The target is bacterial lactoylglutathione lyase.

Target sequence: MRLAFTHIALHVADLDRSIQFYEDYCGLETVHLRDEPQGANVAWLAEPGKGDQFVVVLIDKGAPQPQPDGDFSHLGFALESKQAVDDVAARGGDLLAWPPRQAPYPVGYYCALKDPDGRFVEFSYGQPLGPGAELAESTGD

Starting nanobody, numbered sequentially along the chain: QVQLQESGGGLVQAGGSLRLSCAASGSIPSIISMTWYRQAPGKQREWVATMYDDDDEYYASSVEGRFTLSRDNAKNTVYLQMNSLKPEDTAVYYCNLQTLFKTYWGQGTQVTVSS

Structure prediction before any mutation:
């Protein structure tokens, strides 16, 4: 049996604002946009050149439910250095939810922002698991 | 209910030093972190430095080596020692207290660094 992990889909209150967030902070690009005159709009976002590997789908479907207190569910993105994590935290402004911190294996050095709907989005350096783990090895810096 | 009071701001010449204080009062729940932010006119608020409840400290690259956090738990106060100040450090500095369920903000203290 063959299967692959293809996507995660998120309801968003404001599609344009959410596209802007994931493009500006997460480096994603829109690879498909469905624009319906009378219905929900949907954007499919992926890493540049990787639209056939994994996508984040944003669905404009009203106001999503806020995360309950104590629920730290999040998306994660790998960055190439501690400096990159610090830069996200510094320019994140009012969006910064988790200031930079070094955590034990396998977490690494990380921070988190809230996206426009209040979801946590983690940015990390040095996580040895998942897509992007090779970034720390390949730079030689 | 928590109240945060920043103090220690002022006018200083480039290369000088200031020490900011952030004092927490009221019914203070369990603290996760205390963070300094700053905001210059016309710019976004910028993360500066964070002290976690285990005394780990983290600094933005723009201030690392020049700014130092410390705290006095008996007074529920965190300090930011700012050395080698530059005109680029001119901003209103805000203290942020994070607990498990809420964050609290102070009203800010002005730091002005003249050349």
């Amino acid at each position: 049996m063959r299967l692959a992990f293809t996507h995660i889909a998120l309801h968003v209150a404001d599609l344009d604002r959410s596209i802007q967030f994931y493009e500006d902070y997460c480096g994603l690009e829109t690879v498909h946009l469905r624009d319906e005159p009378q219905g929900a709009n949907v954007a499919w976002l992926a890493e540049p050149g990787k639209g056939d590997q994994f996508v984040v789908v944003l669905i404009d479907k009203g106001a999503p439910q806020p995360q309950p207190d104590g629920d730290f569910s999040h998306l994660g993105f790998a960055l190439e250095s501690k400096q990159a994590v610090d830069d996200v935290a510094a320019r994140g402004g009012d969006l910064l939810a988790w200031p930079p911190r070094q955590a034990p294996y396998p977490v690494g050095y990380y921070c988190a922002l809230k996206d426009p709907d209040g979801r946590f989005v983690e940015f990390s350096y040095g996580q040895p698991l998942g897509p992007g783990a090779e970034l720390a090895e390949s730079t030689g810096d | 209910q928590v109240q945060l009071q920043e103090s220690g701001g002022g006018l200083v010449q480039a290369g000088g030093s200031l020490r900011l204080s952030c004092a927490a009062s009221g019914s203070i729940p369990s603290i996760i972190s205390m963070t300094w932010y700053r905001q210059a006119p016309g710019k976004q608020r910028e993360w500066v430095a964070t002290m976690y409840d285990d005394d780990d400290e983290y600094y933005a690259s723009s201030v690392e080596g020049r700014f130092t956090l410390s705290r006095d738990n008996a007074k529920n106060t965190v300090y930011l020692q700012m050395n080698s100040l530059k005109p680029e450090d001119t901003a209103v500095y805000y203290c942020n207290l994070q607990t498990l369920f809420k964050t609290y903000w102070g009203q800010g203290t002005q730091v002005t660094v003249s050349s």

All structures here are predictions, and the binding outcomes are computed from their interfaces rather than measured.

Step 1. The Tyr52Asp+Tyr58Thr variant is predicted to bind far worse than the starting design, which remains the incumbent. In the binder's CDR2, Tyr52 hydrogen-bonds to the backbone of target Pro99 and lies against target Arg101. Binder Tyr58 covers target Pro100, Arg101, Gln102 and Tyr109 and hydrogen-bonds to the Gln102 backbone. The variant cannot be placed reliably, probably because two short polar side chains cannot cover this proline-rich loop as the rings do.

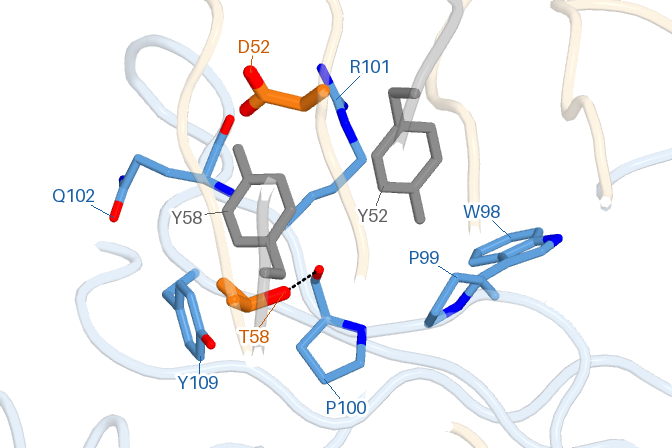
Tyr52Asp+Tyr58Thr beside target Trp98 to Gln102 and Tyr109, with old side chains in gray, new ones in orange and target residues in blue. Only one of the repeated predictions is pictured each time, with dashes for its possible hydrogen bonds; only those that persist from model to model count as bonds in the text.

Step 2. Ile31Val+Ser33Tyr seems to leave predicted affinity about the same, and the incumbent stays. Neither original CDR1 residue has a steady target contact, nor does Val31. The new Tyr33 reaches target Pro99 and hydrogen-bonds to the backbone of target Ala97. That gain may be offset elsewhere, since binder Trp47 loses contact with target Pro99 and binder Glu64 approaches the like-charged target Asp86.

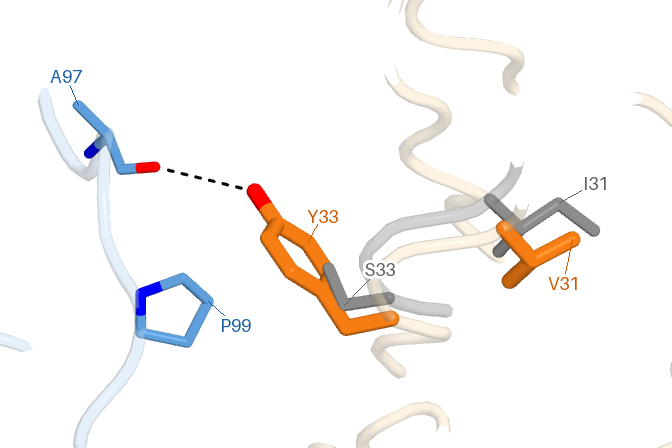
Ile31Val+Ser33Tyr with target Ala97 and Pro99.

Step 3. For Ser33Tyr+Gln98Lys, predicted binding improves relative to the incumbent, and both substitutions are carried forward. Binder Tyr33 again engages target Pro99 and the Ala97 backbone, while binder Trp47 again leaves that proline. In CDR3, Gln98 only grazes these two target residues, and Lys98 has no steady contact. The like-charge approach of step 2 does not appear, which may let the tyrosine's contacts pay off, but neither substitution is tested alone.

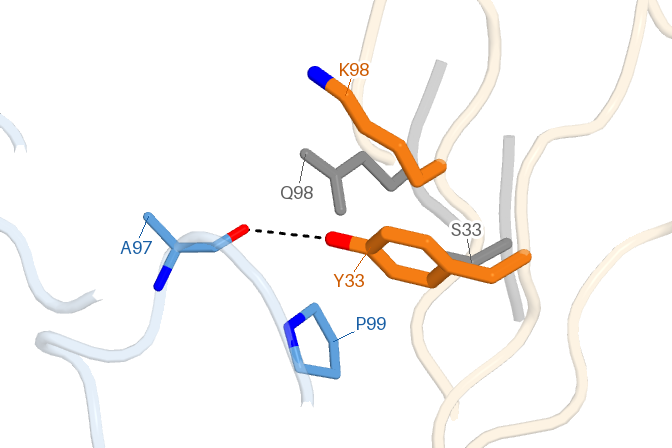
Ser33Tyr+Gln98Lys with target Ala97 and Pro99.

Step 4. Carrying Tyr33Lys+Tyr52Glu, the binder is greatly impaired in modelled binding, and the incumbent is retained. In the incumbent, the two tyrosines rest on target Pro99 and Arg101 and hydrogen-bond to the target backbone at Ala97, Pro99 and Pro100. The variant has no dependable pose. A glutamate could in principle pair with target Arg101, but flexible charged chains appear to be poor replacements for these rings.

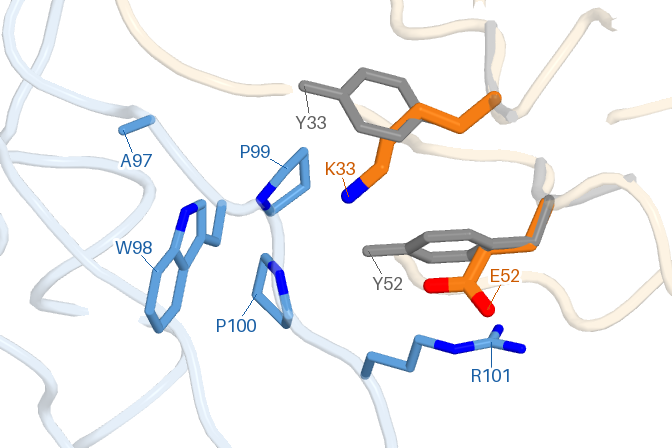
Tyr33Lys+Tyr52Glu overlaid on the earlier design's pose, with target Ala97 to Arg101.

Step 5. Within the binder, Met34Leu+Asp55Gly+Phe101Gly+Thr103Glu increases predicted affinity, giving a new incumbent. Binder Phe101, in CDR3, brushes target Asp69, and glycine gives up that marginal contact. Positions 34 in CDR1, 55 in CDR2 and 103 in CDR3 have no lasting contact before or after. The contacts do not explain the gain, and no single substitution can be credited.

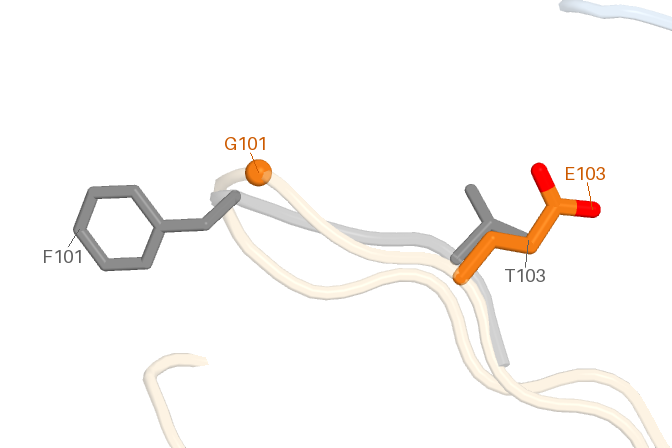
Phe101Gly+Thr103Glu, with no target residue near enough to draw.

Step 6. The Leu100Ser+Lys102Gly variant is predicted to bind better and becomes the incumbent. Neither CDR3 position engages the target steadily, with the old side chain or the new. Smaller residues might change the conformations open to the loop, but the contacts themselves offer no explanation.

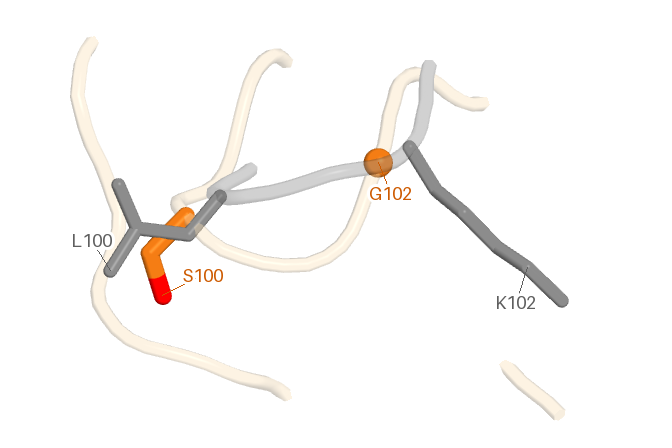
Leu100Ser+Lys102Gly, with no target residue close enough to show.

Step 7. Asp56Arg+Tyr58Lys seems to diminish predicted affinity sharply and is discarded. In the incumbent, CDR2 Asp56 forms a salt bridge with target Arg101, a contact not seen at the start. Arginine would put a like charge there, while Lys58 removes the ring spanning target Pro100 to Gln102 and Tyr109. No reliable pose emerges, plausibly through both repulsion and lost packing.

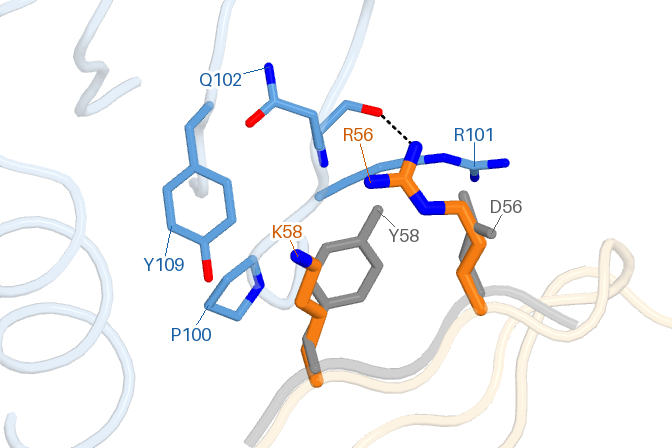
Asp56Arg+Tyr58Lys with target Pro100, Arg101, Gln102 and Tyr109.

Step 8. For Tyr58Trp+Tyr59Lys, computed binding deteriorates greatly relative to the incumbent, which stays. Binder Trp58 still lies against target Pro100, Arg101, Gln102 and Tyr109, but the hydrogen bond to the Gln102 backbone is gone. Neighbouring position 59 only skims target Asp86, whether as tyrosine or lysine. Aromatic packing alone may therefore be insufficient at 58, although Tyr59Lys could contribute to the loss.

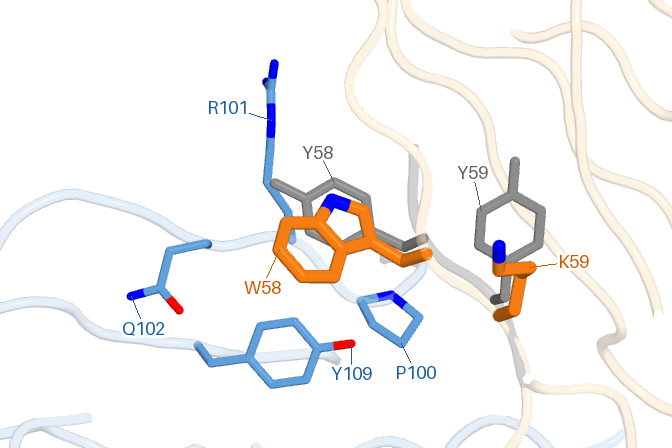
Tyr58Trp+Tyr59Lys with target Pro100, Arg101, Gln102 and Tyr109.

Step 9. Carrying Tyr33Lys+Tyr52Glu+Asp56Asn+Tyr59Gly, the binder is expected to bind far more weakly than the incumbent and is set aside. The pair from step 4 again removes the rings that hold target Ala97, Pro99 and Arg101. In addition, Asn56 lacks the charge for a salt bridge to that arginine, and Gly59 deletes a side chain that grazes target Asp86. The pose is again uncertain, so the added substitutions provide no evident rescue.

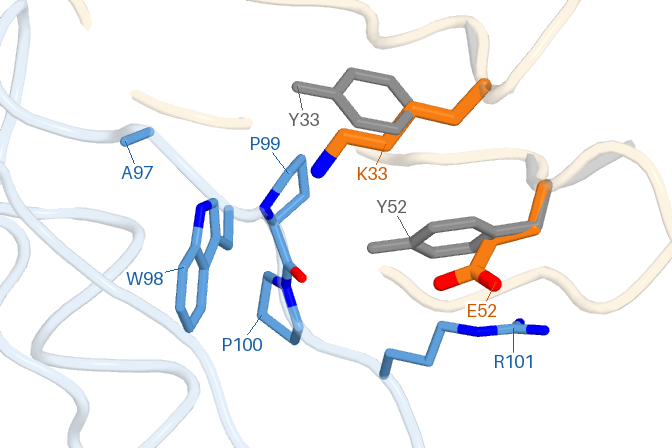
Tyr33Lys+Tyr52Glu in the variant overlaid on the earlier design's pose, with target Ala97 to Arg101.

Step 10. Within the binder, Asp54Val+Tyr59Leu decreases predicted affinity and is not adopted. CDR2 Asp54 forms a salt bridge with target Arg101, whereas the nonpolar valine hardly reaches it. Binder Leu59 keeps the same marginal contact with target Asp86 as the tyrosine. The lost charge pair is the likelier cause, suggesting that binder Asp56 does not make Asp54 redundant.

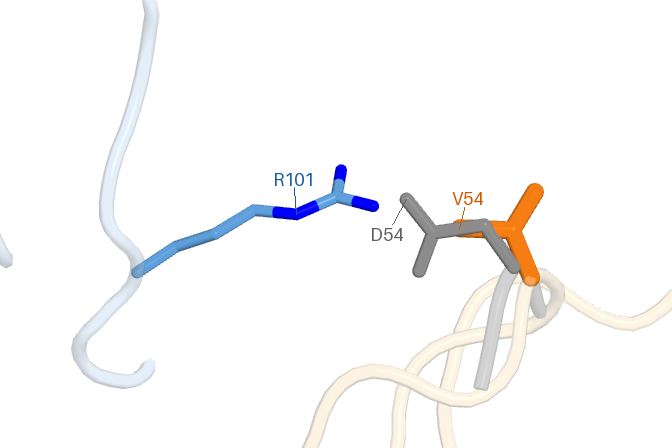
Asp54Val with target Arg101.

Step 11. The Asp54Leu+Asp56Lys variant is predicted to bind far worse than the incumbent and is dropped. Both acidic partners of target Arg101 disappear, one replaced by a hydrophobic side chain and the other by a positive one, and the complex cannot be modelled with confidence. The loss exceeds that of step 10, consistent with this arginine favoring negative charge on the facing part of CDR2.

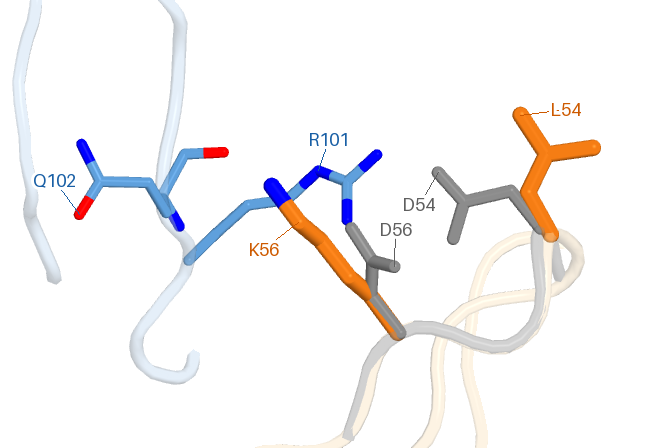
Asp54Leu+Asp56Lys overlaid on the earlier design's pose, with target Arg101 and Gln102.

Step 12. Thr35Glu+Tyr52Lys+Asp54Ser+Tyr59Arg seems to diminish modelled affinity greatly, leaving the incumbent in place. Binder Thr35 and Tyr59 make only glancing contacts, with target Pro99 and Asp86 respectively. Binder Tyr52 and Asp54 both engage target Arg101, so their replacement removes a ring and an acid while bringing a positive charge nearby. This may account for the loss, but the variant has no trustworthy pose in which to check it.

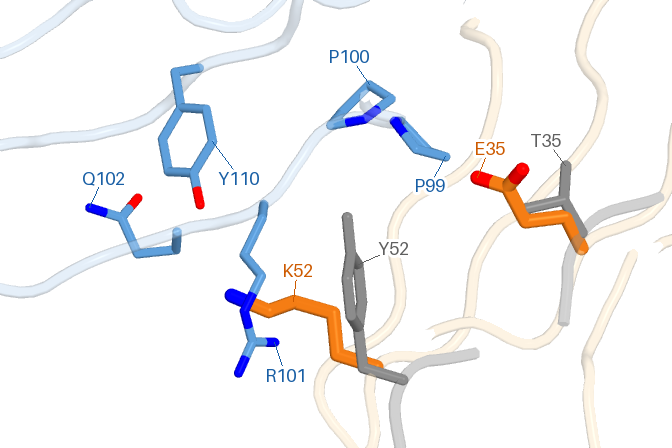
Thr35Glu+Tyr52Lys in the variant overlaid on the earlier design's pose, with target Pro99 to Gln102 and Tyr110.

Step 13. For Ser30Gly+Ile31Val+Leu34Met+Tyr52Trp, predicted binding falls far below that of the incumbent, which is kept. The three CDR1 positions lack steady target contacts in either design. Binder Trp52 rests on target Pro99 and Arg101, but hydrogen-bonds to the target backbone at Pro100 instead of Pro99. The larger ring may fit less well, and the CDR1 substitutions, one of which reverses part of step 5, may act indirectly.

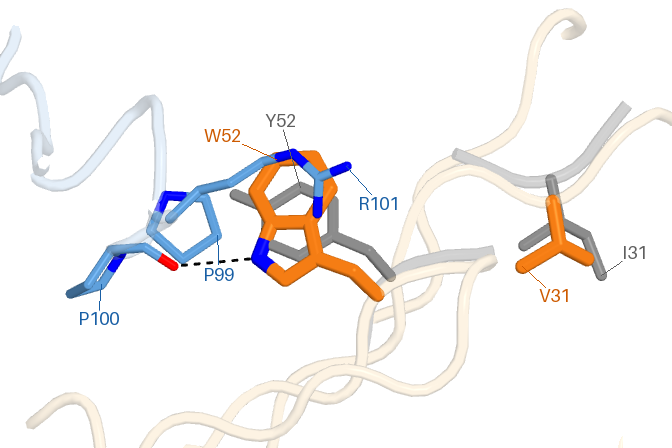
Ile31Val+Tyr52Trp with target Pro99, Pro100 and Arg101.

Step 14. Carrying Tyr33Leu+Tyr52Leu, the binder is severely impaired in computed binding, and the incumbent stands. Leucine is hydrophobic, but has neither a flat face for target Pro99 and Arg101 nor a hydroxyl for the target backbone at Ala97 and Pro99. The variant finds no convincing pose, which suggests that hydrophobicity alone is not enough at this pair of positions.

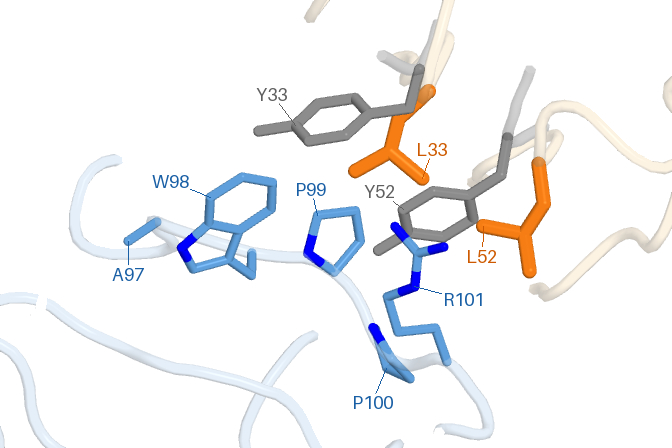
Tyr33Leu+Tyr52Leu with target Ala97 to Arg101.

Step 15. Within the binder, Thr50Pro+Tyr52Ala+Asp56Leu+Tyr58Trp greatly decreases predicted affinity and is rejected. Binder Thr50 sits against target Pro99, and a proline in its place could distort the start of CDR2. Ala52 and Leu56 deprive target Arg101 of a ring and a salt bridge, while Trp58 lacks the bond to target Gln102 in step 8. With the pose unresolved, these possible causes cannot be separated.

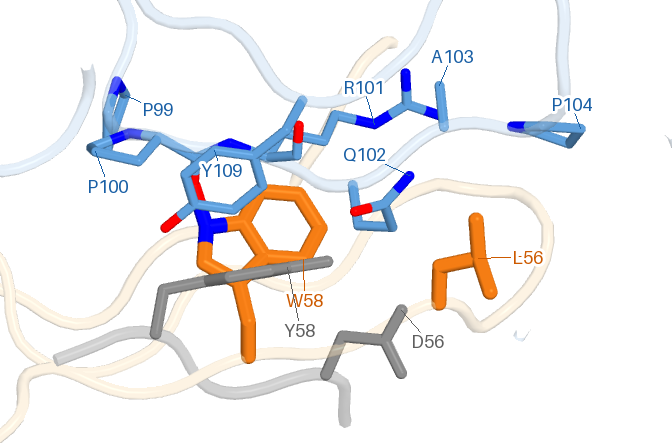
Asp56Leu+Tyr58Trp with target Pro99 to Pro104 and Tyr109.

Step 16. The Tyr52Ile+Tyr58Trp variant is expected to bind far worse than the incumbent and is dropped. It replaces the two CDR2 tyrosines that hydrogen-bond to the target backbone at Pro99 and Gln102, and it cannot be positioned reliably. Both new side chains are bulky and largely nonpolar, so shape and hydrogen bonding probably matter here beyond bulk.

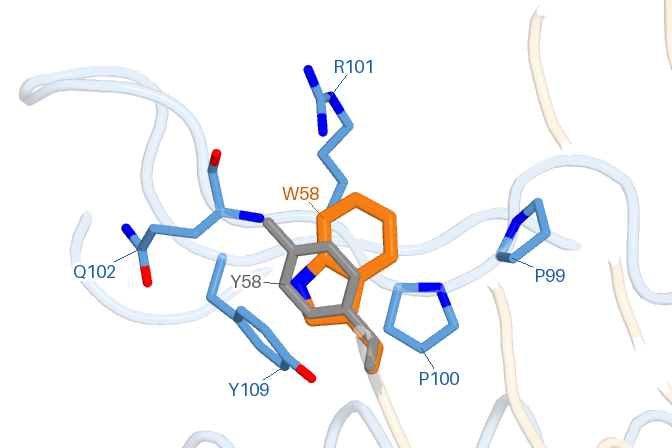
Tyr58Trp in the variant overlaid on the earlier design's pose, with target Pro99 to Gln102 and Tyr109.

Step 17. Tyr52His+Asp54Pro+Asp56Ser+Tyr58Phe seems to diminish predicted affinity steeply, and the incumbent is unchanged. Rings remain at binder positions 52 and 58, but histidine is shorter than tyrosine and phenylalanine has no hydroxyl. Pro54 and Ser56 also remove both salt-bridge partners of target Arg101. No secure pose results, and the loss of the acids prevents a separate judgement of the milder ring substitutions.

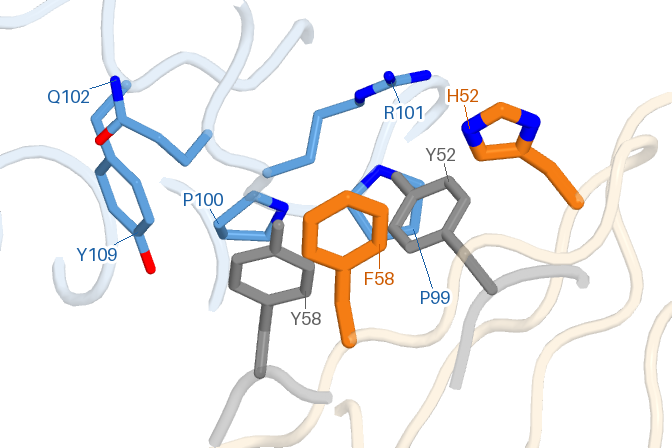
Tyr52His+Tyr58Phe with target Pro99 to Gln102 and Tyr109.

Step 18. For Pro29Thr+Tyr52Trp, modelled binding deteriorates relative to the incumbent, which is retained. CDR1 position 29 has no steady target contact in either form. As in step 13, binder Trp52 lies on target Pro99 and Arg101 and shifts the backbone hydrogen bond to target Pro100. Both Trp52 variants thus keep a defined pose yet lose ground, suggesting that tyrosine fits better, although neither isolates the substitution.

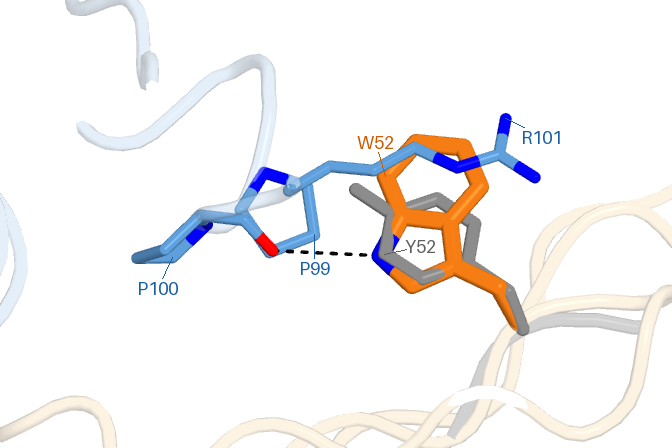
Tyr52Trp with target Pro99, Pro100 and Arg101.

The best design overall is the incumbent from step 6, which carries Ser33Tyr+Met34Leu+Asp55Gly+Gln98Lys+Leu100Ser+Phe101Gly+Lys102Gly+Thr103Glu. It is predicted to bind far better than the starting nanobody, and its interface is modelled with confidence.

Final sequence: QVQLQESGGGLVQAGGSLRLSCAASGSIPSIIYLTWYRQAPGKQREWVATMYDDGDEYYASSVEGRFTLSRDNAKNTVYLQMNSLKPEDTAVYYCNLKTSGGEYWGQGTQVTVSS

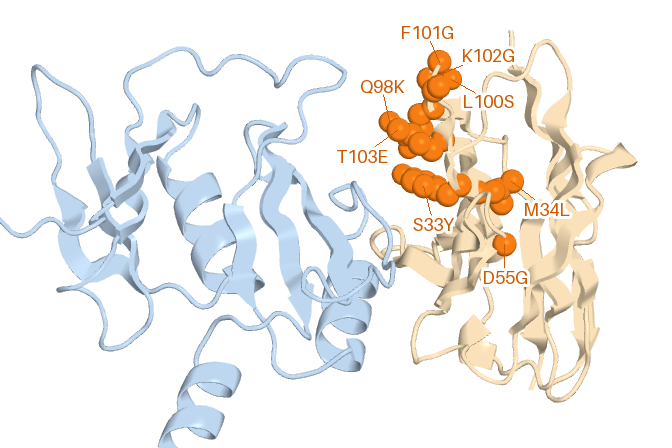
The whole final complex, with the target in pale blue, the binder in pale orange and side chains that differ from the start as orange spheres.

The predictions favor a binder that holds the target loop from Ala97 to Gln102 with tyrosines at 33, 52 and 58, each combining ring packing with a hydrogen bond to the target backbone. They also favor aspartates at binder positions 54 and 56 to pair with target Arg101. Binder Thr50 adds packing against target Pro99, and the framework, which no step alters, completes the interface. There, Tyr37 meets target Leu96, Arg45 pairs with target Asp94, Glu46 rests on target Ala90, and Ser61 hydrogen-bonds to target Asp87. Binder Trp47 spreads over target Asp86, Ala89 and Ala90 in a helix and reaches target Leu96 and Pro100.

Small residues at CDR3 positions 100 to 102 accompany predicted gains, though in combined substitutions and without a contact to explain them. The predictions disfavor removing the acids that face target Arg101 or placing positive charge beside it. They also disfavor every variant tried that exchanges Tyr33, Tyr52 or Tyr58 of the binder for a small, charged, aliphatic or different aromatic side chain.